# Fitting a minibinder to an HxlR-type protein

A lone phenylalanine sits among the arginines of this site on our target, an HTH hxlR-type domain-containing protein. Facing it is a three-helix minibinder of 94 residues.

Target sequence: MTTLNRPGAPDGHVCGIDTAMEVIGGKWKVLILWALHEHPHRRFGELRRLLPGITEKVLASHLRELEADGVVHRVSYDEVPPRVEYSLTEDGKRLNDALQPLAAWGRARPATRGPQEKAGQVLL

Starting binder: SEFEREVQRMQEDVKREVEESDDFEGIYEDQFRKVSRFMRRAKRSARRELRRARRRGEDVEEVRRRLNEEYIRFEDQLYDMLSYIEIKQEEKNQ

Folding the sequences together gives this model.
């Protein structure tokens, strides 16, 4: 098997960080996982409002990818229309636990930018 | 309201479409565009109403709170509708 994004990778061997980055790479996926860690069930709109600046298309795409990677699970409730919620799978919980030391390292860095404001999305 | 009735119609249309067609990807893409347009229109309408409330000296924060709650309700309903289409696609593929 050949991948176009890993020049010189030996015989399919992949370091663990490389594999993890295939799942969490990009600006938003780790933030989505963090939002799902704080609360076990979140609706799509709720996630969008927690992540200022994410577009609907990007969020939808990322949720599908995280679901395909087995770290996010989608649940539909029998209602009309059905209510749909997202949550971490067991593998997603393990991944999020593995990210906590990295988050702690990030929080401990000198504050040249300061923490990102956590104010809710301004709709109006 | 007019927006509320429009959301209801969109939901009913999607329910019918997923029962009548196997083209879930086409349904999803079409509805995603409609939802995006709807949410932009709803936001513009809410902004106009808020500006009017300021000019009239109404309680701007109360009007803003009401409009935000309405917007959030529409967003949740319509994006749940989009996720429903994906669930139906997954059920069909099994």
């Amino acid at each position: 098997m050949t991948t176009l994004n890993r020049p010189g990778a030996p015989d399919g061997h992949v370091c663990g960080i490389d594999t993890a980055m295939e799942v969490i790479g990009g600006k938003w996926k780790v933030l989505i996982l963090w939002a799902l860690h704080e609360h076990p069930h979140r609706r799509f709109g709720e996630l969008r409002r927690l992540l200022p600046g994410i577009t609907e298309k990007v969020l939808a795409s990322h949720l599908r990818e995280l679901e395909a990677d087995g770290v996010v699970h989608r649940v539909s409730y029998d209602e009309v229309p059905p209510r749909v919620e997202y949550s971490l799978t067991e593998d997603g919980k393990r991944l999020n636990d593995a990210l906590q030391p990295l988050a702690a390292w990030g929080r401990a860095r000198p504050a040249t930018r300061g923490p990102q404001e956590k104010a809710g999305q301004v709709l109006l | 309201s007019e927006f509320e009735r429009e959301v209801q119609r969109m939901q009913e249309d999607v329910k019918r479409e997923v029962e009548e067609s196997d083209d879930f990807e086409g349904i999803y893409e079409d509805q995603f565009r409609k939802v995006s347009r709807f949410m932009r229109r709803a936001k513009r309408s809410a902004r106009r109403e808020l500006r009017r409330a300021r000019r009239r000296g109404e309680d701007v924060e109360e009007v803003r709170r009401r409009l935000n709650e309405e917007y959030i309700r529409f967003e949740d309903q319509l994006y749940d509708m989009l996720s429903y289409i994906e669930i139906k696609q997954e059920e069909k593929n099994q």

Each variant is made from the best design so far, the incumbent, and compared with it. All structures and outcomes come from computation, not experiment. Residues belong to the binder unless marked as the target's.

## Helix 3 and neighbouring helix 2

Problem: What does Arg73Glu, a charge reversal on helix 3, do?

Solution: It is predicted to boost binding. Arg73 has no steady partner, whereas Glu73 forms a salt bridge with target Arg43, suggesting that an acid better suits this positive surface. The change is kept.

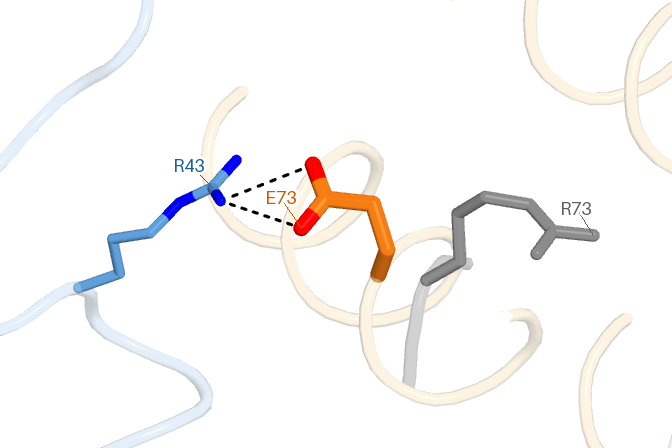
Arg73Glu beside target Arg43, with the old side chain gray, the new one orange and the target blue. Here and below, any dashes link polar atoms that lie close in one sampled model; the discussion ignores those that don't recur across predictions.

Problem: How does Ser83Trp, further along helix 3, fare?

Solution: Predicted binding diminishes sharply. Ser83 rests against target Val84 and hydrogen-bonds to target Tyr86. With tryptophan, no reliable complex emerges, perhaps because this incumbent cannot accommodate the ring.

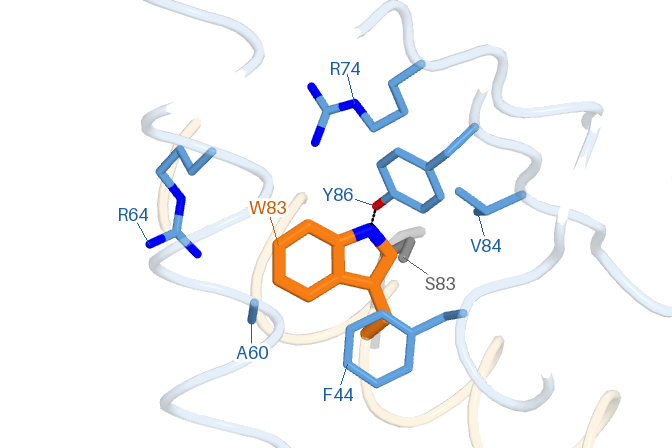
Ser83Trp among target Phe44, Val84 and Tyr86.

Problem: What about Tyr28Glu on helix 2?

Solution: A boost in binding is predicted, and this variant becomes the incumbent. Tyr28 only grazes target Ala60, but Glu28 pairs with the opposite charge of target Arg64.

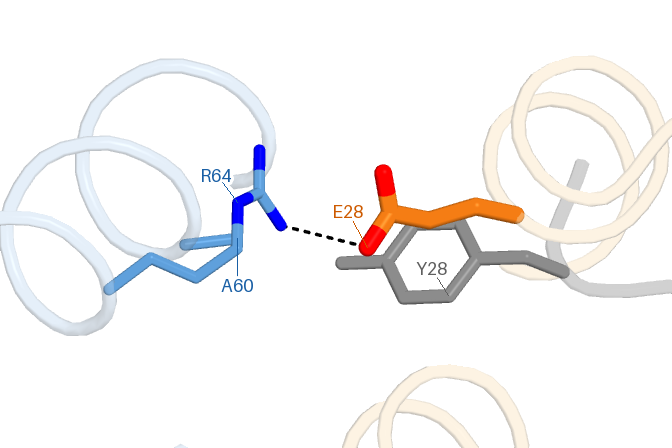
Tyr28Glu near target Ala60 and Arg64.

## Along the target's strands

Problem: What happens with Gln11Val on helix 1 and Asp80Tyr on helix 3?

Solution: Together they are predicted to diminish binding greatly. Gln11 touches target Pro81, and Asp80 bridges to target Arg43. The variant cannot be placed with confidence; losing the acid is a plausible but unisolated cause.

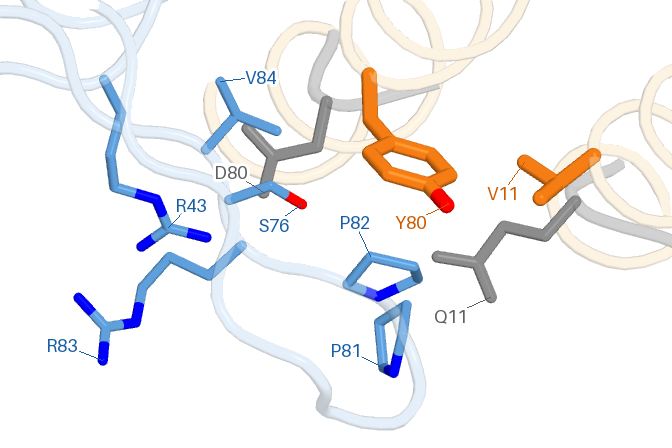
Asp80Tyr and Gln11Val with target Arg43, Pro81 and Arg83.

Problem: How do Asp80Glu, Ser83Phe and Glu86Tyr work together?

Solution: Modelled binding diminishes steeply, leaving no dependable pose. The changes lengthen the acid facing target Arg43, add bulk beside target Val84 and remove the charge paired with target Arg64 and Arg74. Any could be responsible.

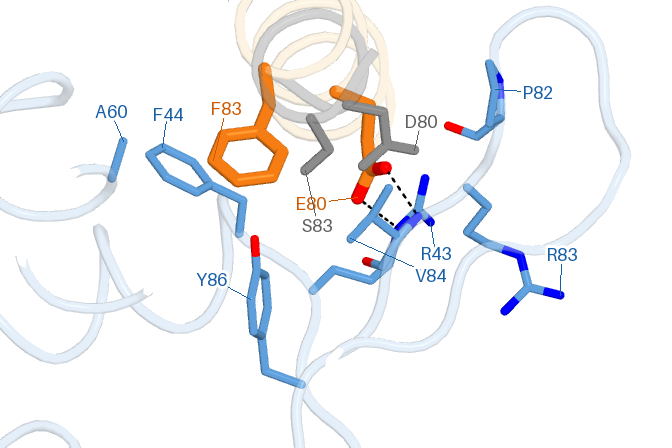
Asp80Glu and Ser83Phe near target Arg43, Phe44 and Val84.

## The target's tail and helices

Problem: What follows from Asn68Ser on helix 3?

Solution: Predicted binding is about unchanged, so the incumbent stays. Asn68 hydrogen-bonds to the backbone of target Leu124, while the shorter serine makes no steady contact. That bond appears dispensable.

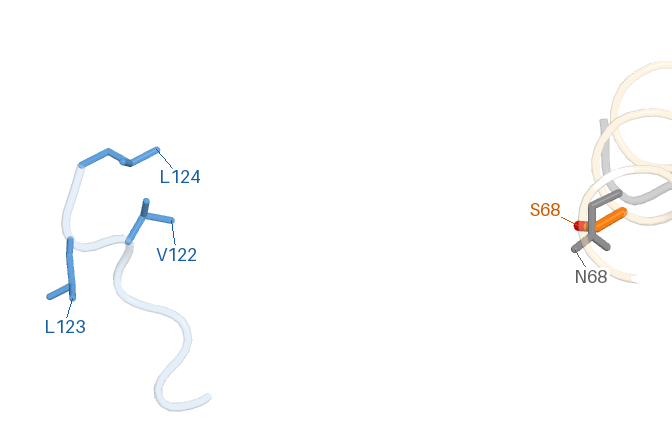
Asn68Ser beside target Val122, Leu123 and Leu124.

Problem: What do Glu25Asp and Ala46Ser do on helix 2?

Solution: They are predicted to diminish binding. Position 25 has no steady partner either way, and position 46 still touches target Leu124. The cost may be indirect, as Glu28 and Glu29 lose their salt bridges to target Arg64 and Lys57.

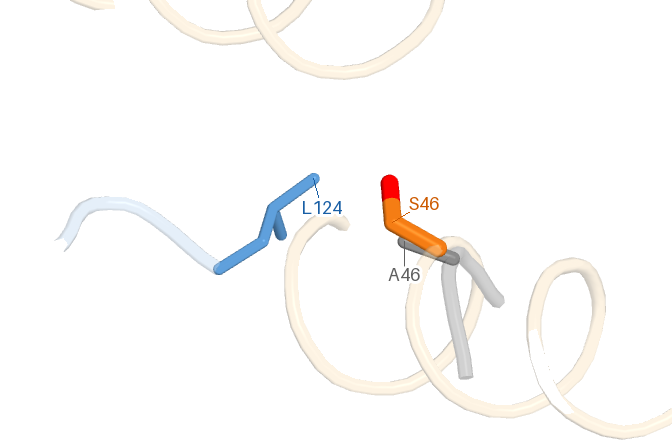
Ala46Ser beside target Leu124, with the old binder laid onto the new pose.

Problem: And Glu29Asp with Asp76Trp?

Solution: Binding is expected to diminish greatly, and no convincing complex forms. Glu29 pairs with target Lys57 and Asp76 with target Arg49, so a shortened acid or a bulky neutral ring could each disturb the fit.

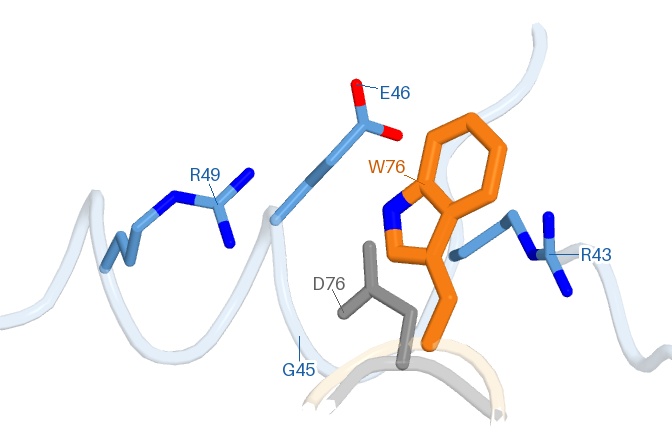
Asp76Trp among target Arg43, Gly45, Glu46 and Arg49.

Problem: How does Asn68Leu compare with the incumbent?

Solution: It diminishes predicted binding. Leucine loses the bond to target Leu124, but so does serine, at no evident cost. The bridge from Glu29 to target Lys57 also disappears here, which may explain the difference.

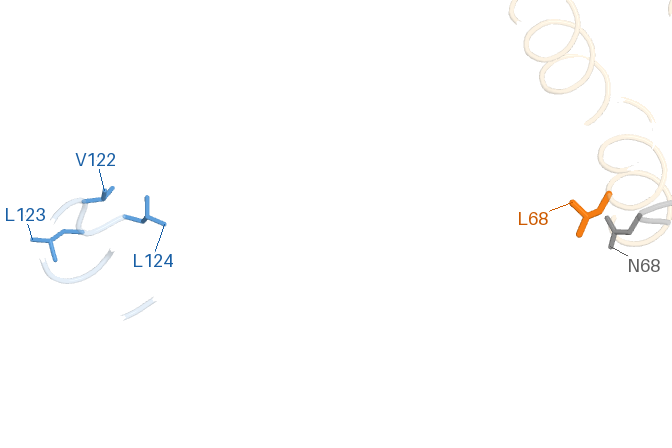
Asn68Leu beside target Val122, Leu123 and Leu124.

## Helix 3 across the arginines

Problem: What comes of Ile72Glu and Ile87Asp?

Solution: The pair is predicted to boost binding and carries forward. Position 72 trades contact with target Leu123 for a salt bridge to target Arg49. Ile87 merely leans on target Arg74, whereas Asp87 pairs with its charge and hydrogen-bonds to target Ser76. Either or both may contribute.

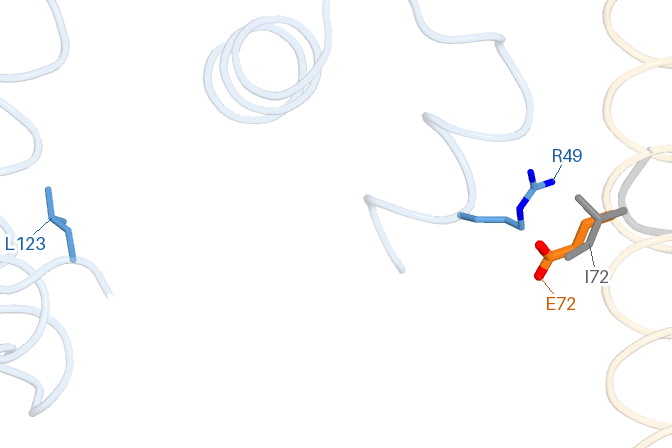
Ile72Glu with target Arg49 and Leu123.

Problem: What is the effect of Glu73Ile with Glu75Lys?

Solution: Computed binding is greatly diminished, with no trustworthy pose. Glu73 pairs with target Arg43, and Glu75 with target Arg48 and Arg49. Removing one charge and reversing the other probably replaces attraction with repulsion.

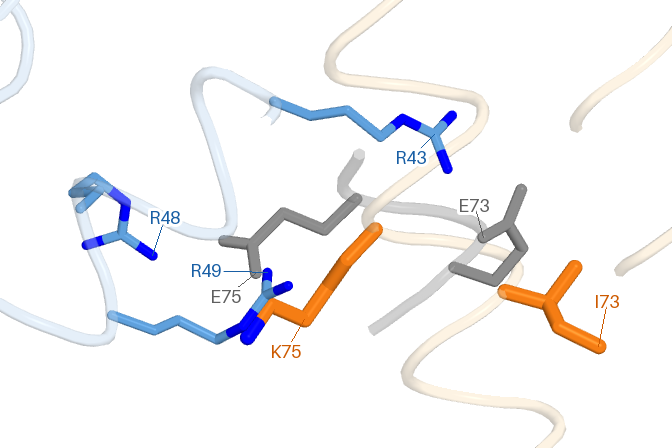
Glu75Lys and Glu73Ile near target Arg43, Arg48 and Arg49, with the variant laid onto the earlier pose.

Problem: How do Glu72Asp, Asp80Gln and Met81Phe fare?

Solution: They are predicted to diminish binding severely, and the pose becomes uncertain. The acid facing target Arg49 shortens, the one facing target Arg43 turns neutral, and a ring replaces a methionine that brushes target Pro81 and Pro82. Their effects cannot be separated.

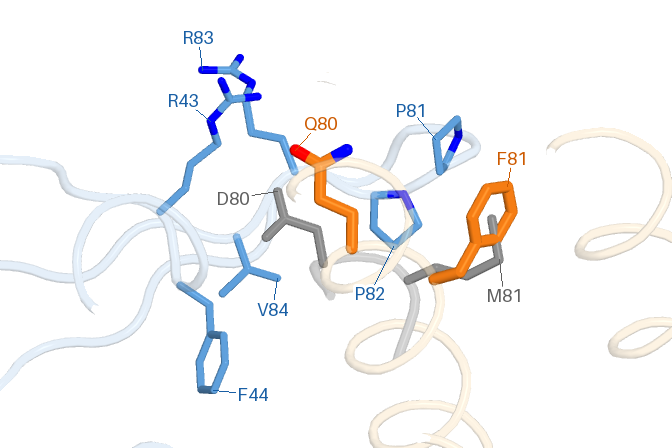
Asp80Gln and Met81Phe near target Arg43, Pro81 and Pro82.

## Around the target's Phe44

Problem: What happens when Gln11Met, Asp76Asn, Ser83Trp and Ile85Ser arrive together?

Solution: They boost predicted binding, and all are kept. Met11 gains contact with target Pro81, while position 85 remains without a partner. Asn76 swaps a salt bridge to target Arg49 for a hydrogen bond and removes a like charge beside target Glu46.

Trp83 reaches beyond serine's partners, target Arg74 and Val84, to touch target Phe44, Ala60 and Arg64. Since Ser83Trp alone fares badly in an earlier incumbent, its value seems to depend on the surrounding sequence.

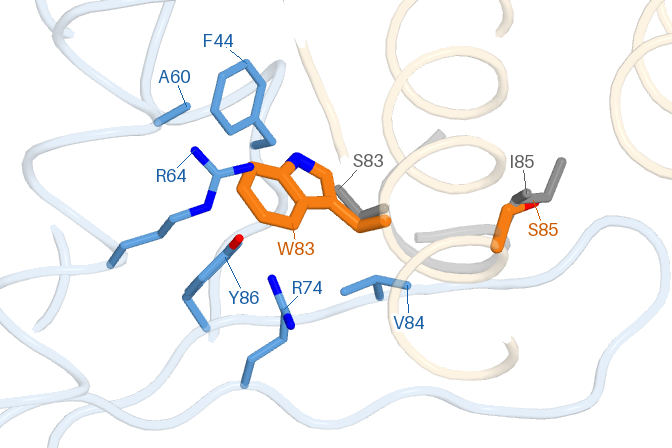
Ser83Trp and Ile85Ser with target Phe44, Ala60, Arg74 and Val84.

Problem: What does Asn76Tyr do?

Solution: Predicted binding diminishes sharply, with no reliable placement. Asn76 lies against target Arg43 and hydrogen-bonds to target Arg49 and the backbone of target Glu46. This polar niche is probably too tight for a ring.

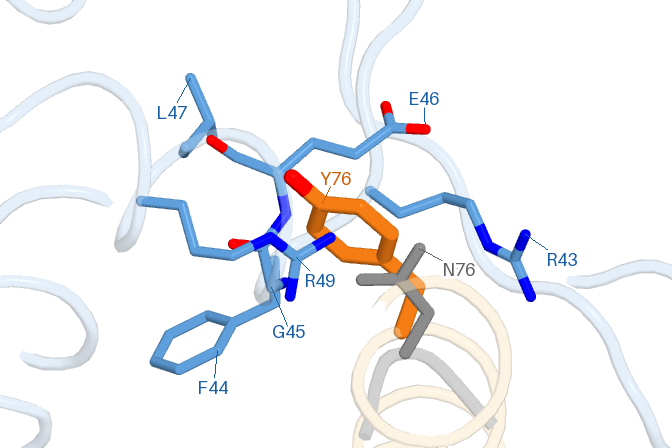
Asn76Tyr near target Arg43, Glu46 and Arg49, with the variant laid onto the earlier pose.

Problem: What about Val14Leu, Gln31Tyr and Met81Gln, one on each helix?

Solution: This variant is predicted to boost binding and becomes the incumbent. Positions 14 and 31 have no steady target contact, and position 81 touches target Pro82 as before, so local contacts do not explain the gain. Elsewhere, Glu28 regains its bridge to target Arg64 and Ser36 bonds to target Glu56, though other contacts lapse.

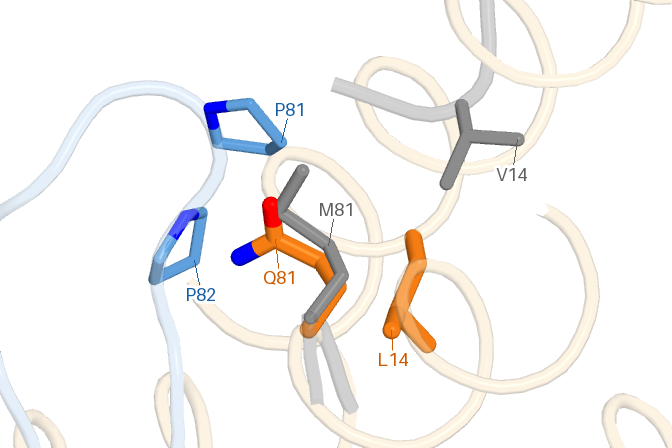
Met81Gln and Val14Leu with target Pro81 and Pro82.

Problem: How does Trp83Met compare?

Solution: Modelled binding holds about level, and Trp83 stays. Methionine gives up target Ala60 but still covers target Phe44 and Val84, suggesting that a flexible hydrophobic chain can stand in for the ring.

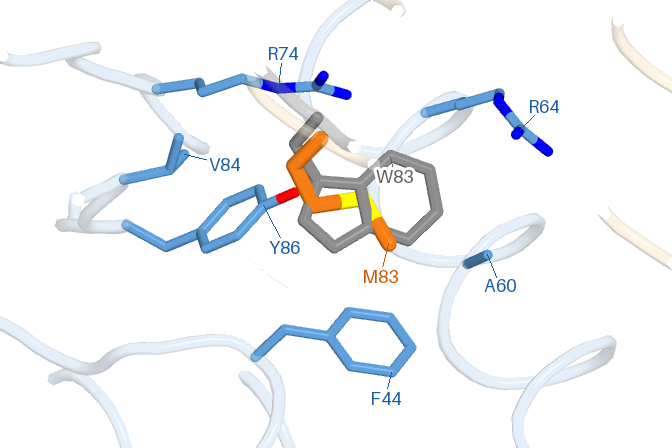
Trp83Met among target Phe44, Ala60, Arg74 and Val84.

Problem: What results from Arg47Glu, Glu72Gly and Asp80Ile?

Solution: They are expected to diminish binding greatly, and no credible complex emerges. Arg47 only skims target Leu124, whereas Glu72 and Asp80 bridge to target Arg49 and Arg43. Losing those acids is the likelier cause, though glycine may also loosen the helix.

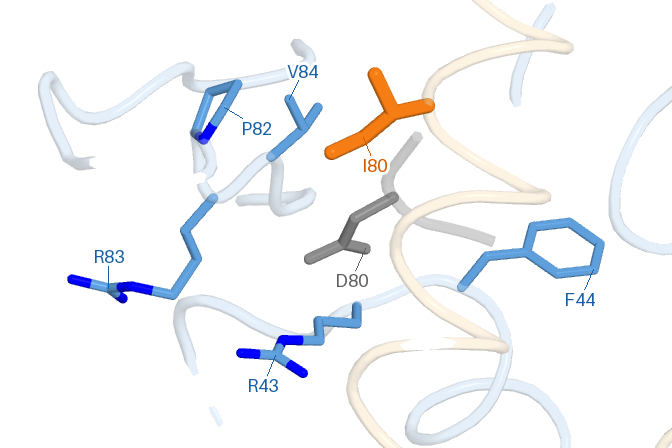
Asp80Ile near target Arg43, Arg83 and Val84.

## The whole interface

The best design carries Gln11Met, Val14Leu, Tyr28Glu, Gln31Tyr, Ile72Glu, Arg73Glu, Asp76Asn, Met81Gln, Ser83Trp, Ile85Ser and Ile87Asp. Its interface is modelled with confidence, and it is predicted to bind far better than the starting binder.

Final sequence: SEFEREVQRMMEDLKREVEESDDFEGIEEDYFRKVSRFMRRAKRSARRELRRARRRGEDVEEVRRRLNEEYEEFENQLYDQLWYSEDKQEEKNQ

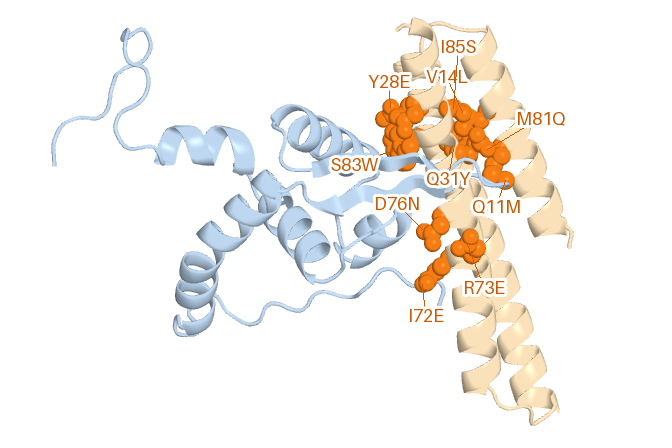
The final complex, with the target pale blue, the binder pale orange and side chains that differ from the start as orange spheres.

Above all, the predictions favor acids facing the target's arginines. On helix 3, Glu72 and Glu75 meet target Arg49, with Glu75 also reaching target Arg48. Glu73 and Asp80 meet target Arg43, while Glu86 and Asp87 meet target Arg74. From helix 2, Glu28 joins Glu86 at target Arg64.

Between these charges, they favor Tyr79 and a large hydrophobic residue at position 83 against target Phe44. Tryptophan or methionine serves there, provided the surrounding sequence accommodates it. Position 76 suits a small polar side chain, while the bond from position 68 to the target's tail appears optional.

The predictions argue against aromatic rings at position 76. They also caution against lysine at position 75 and against replacing Asp80, although those changes appear only in combination with others.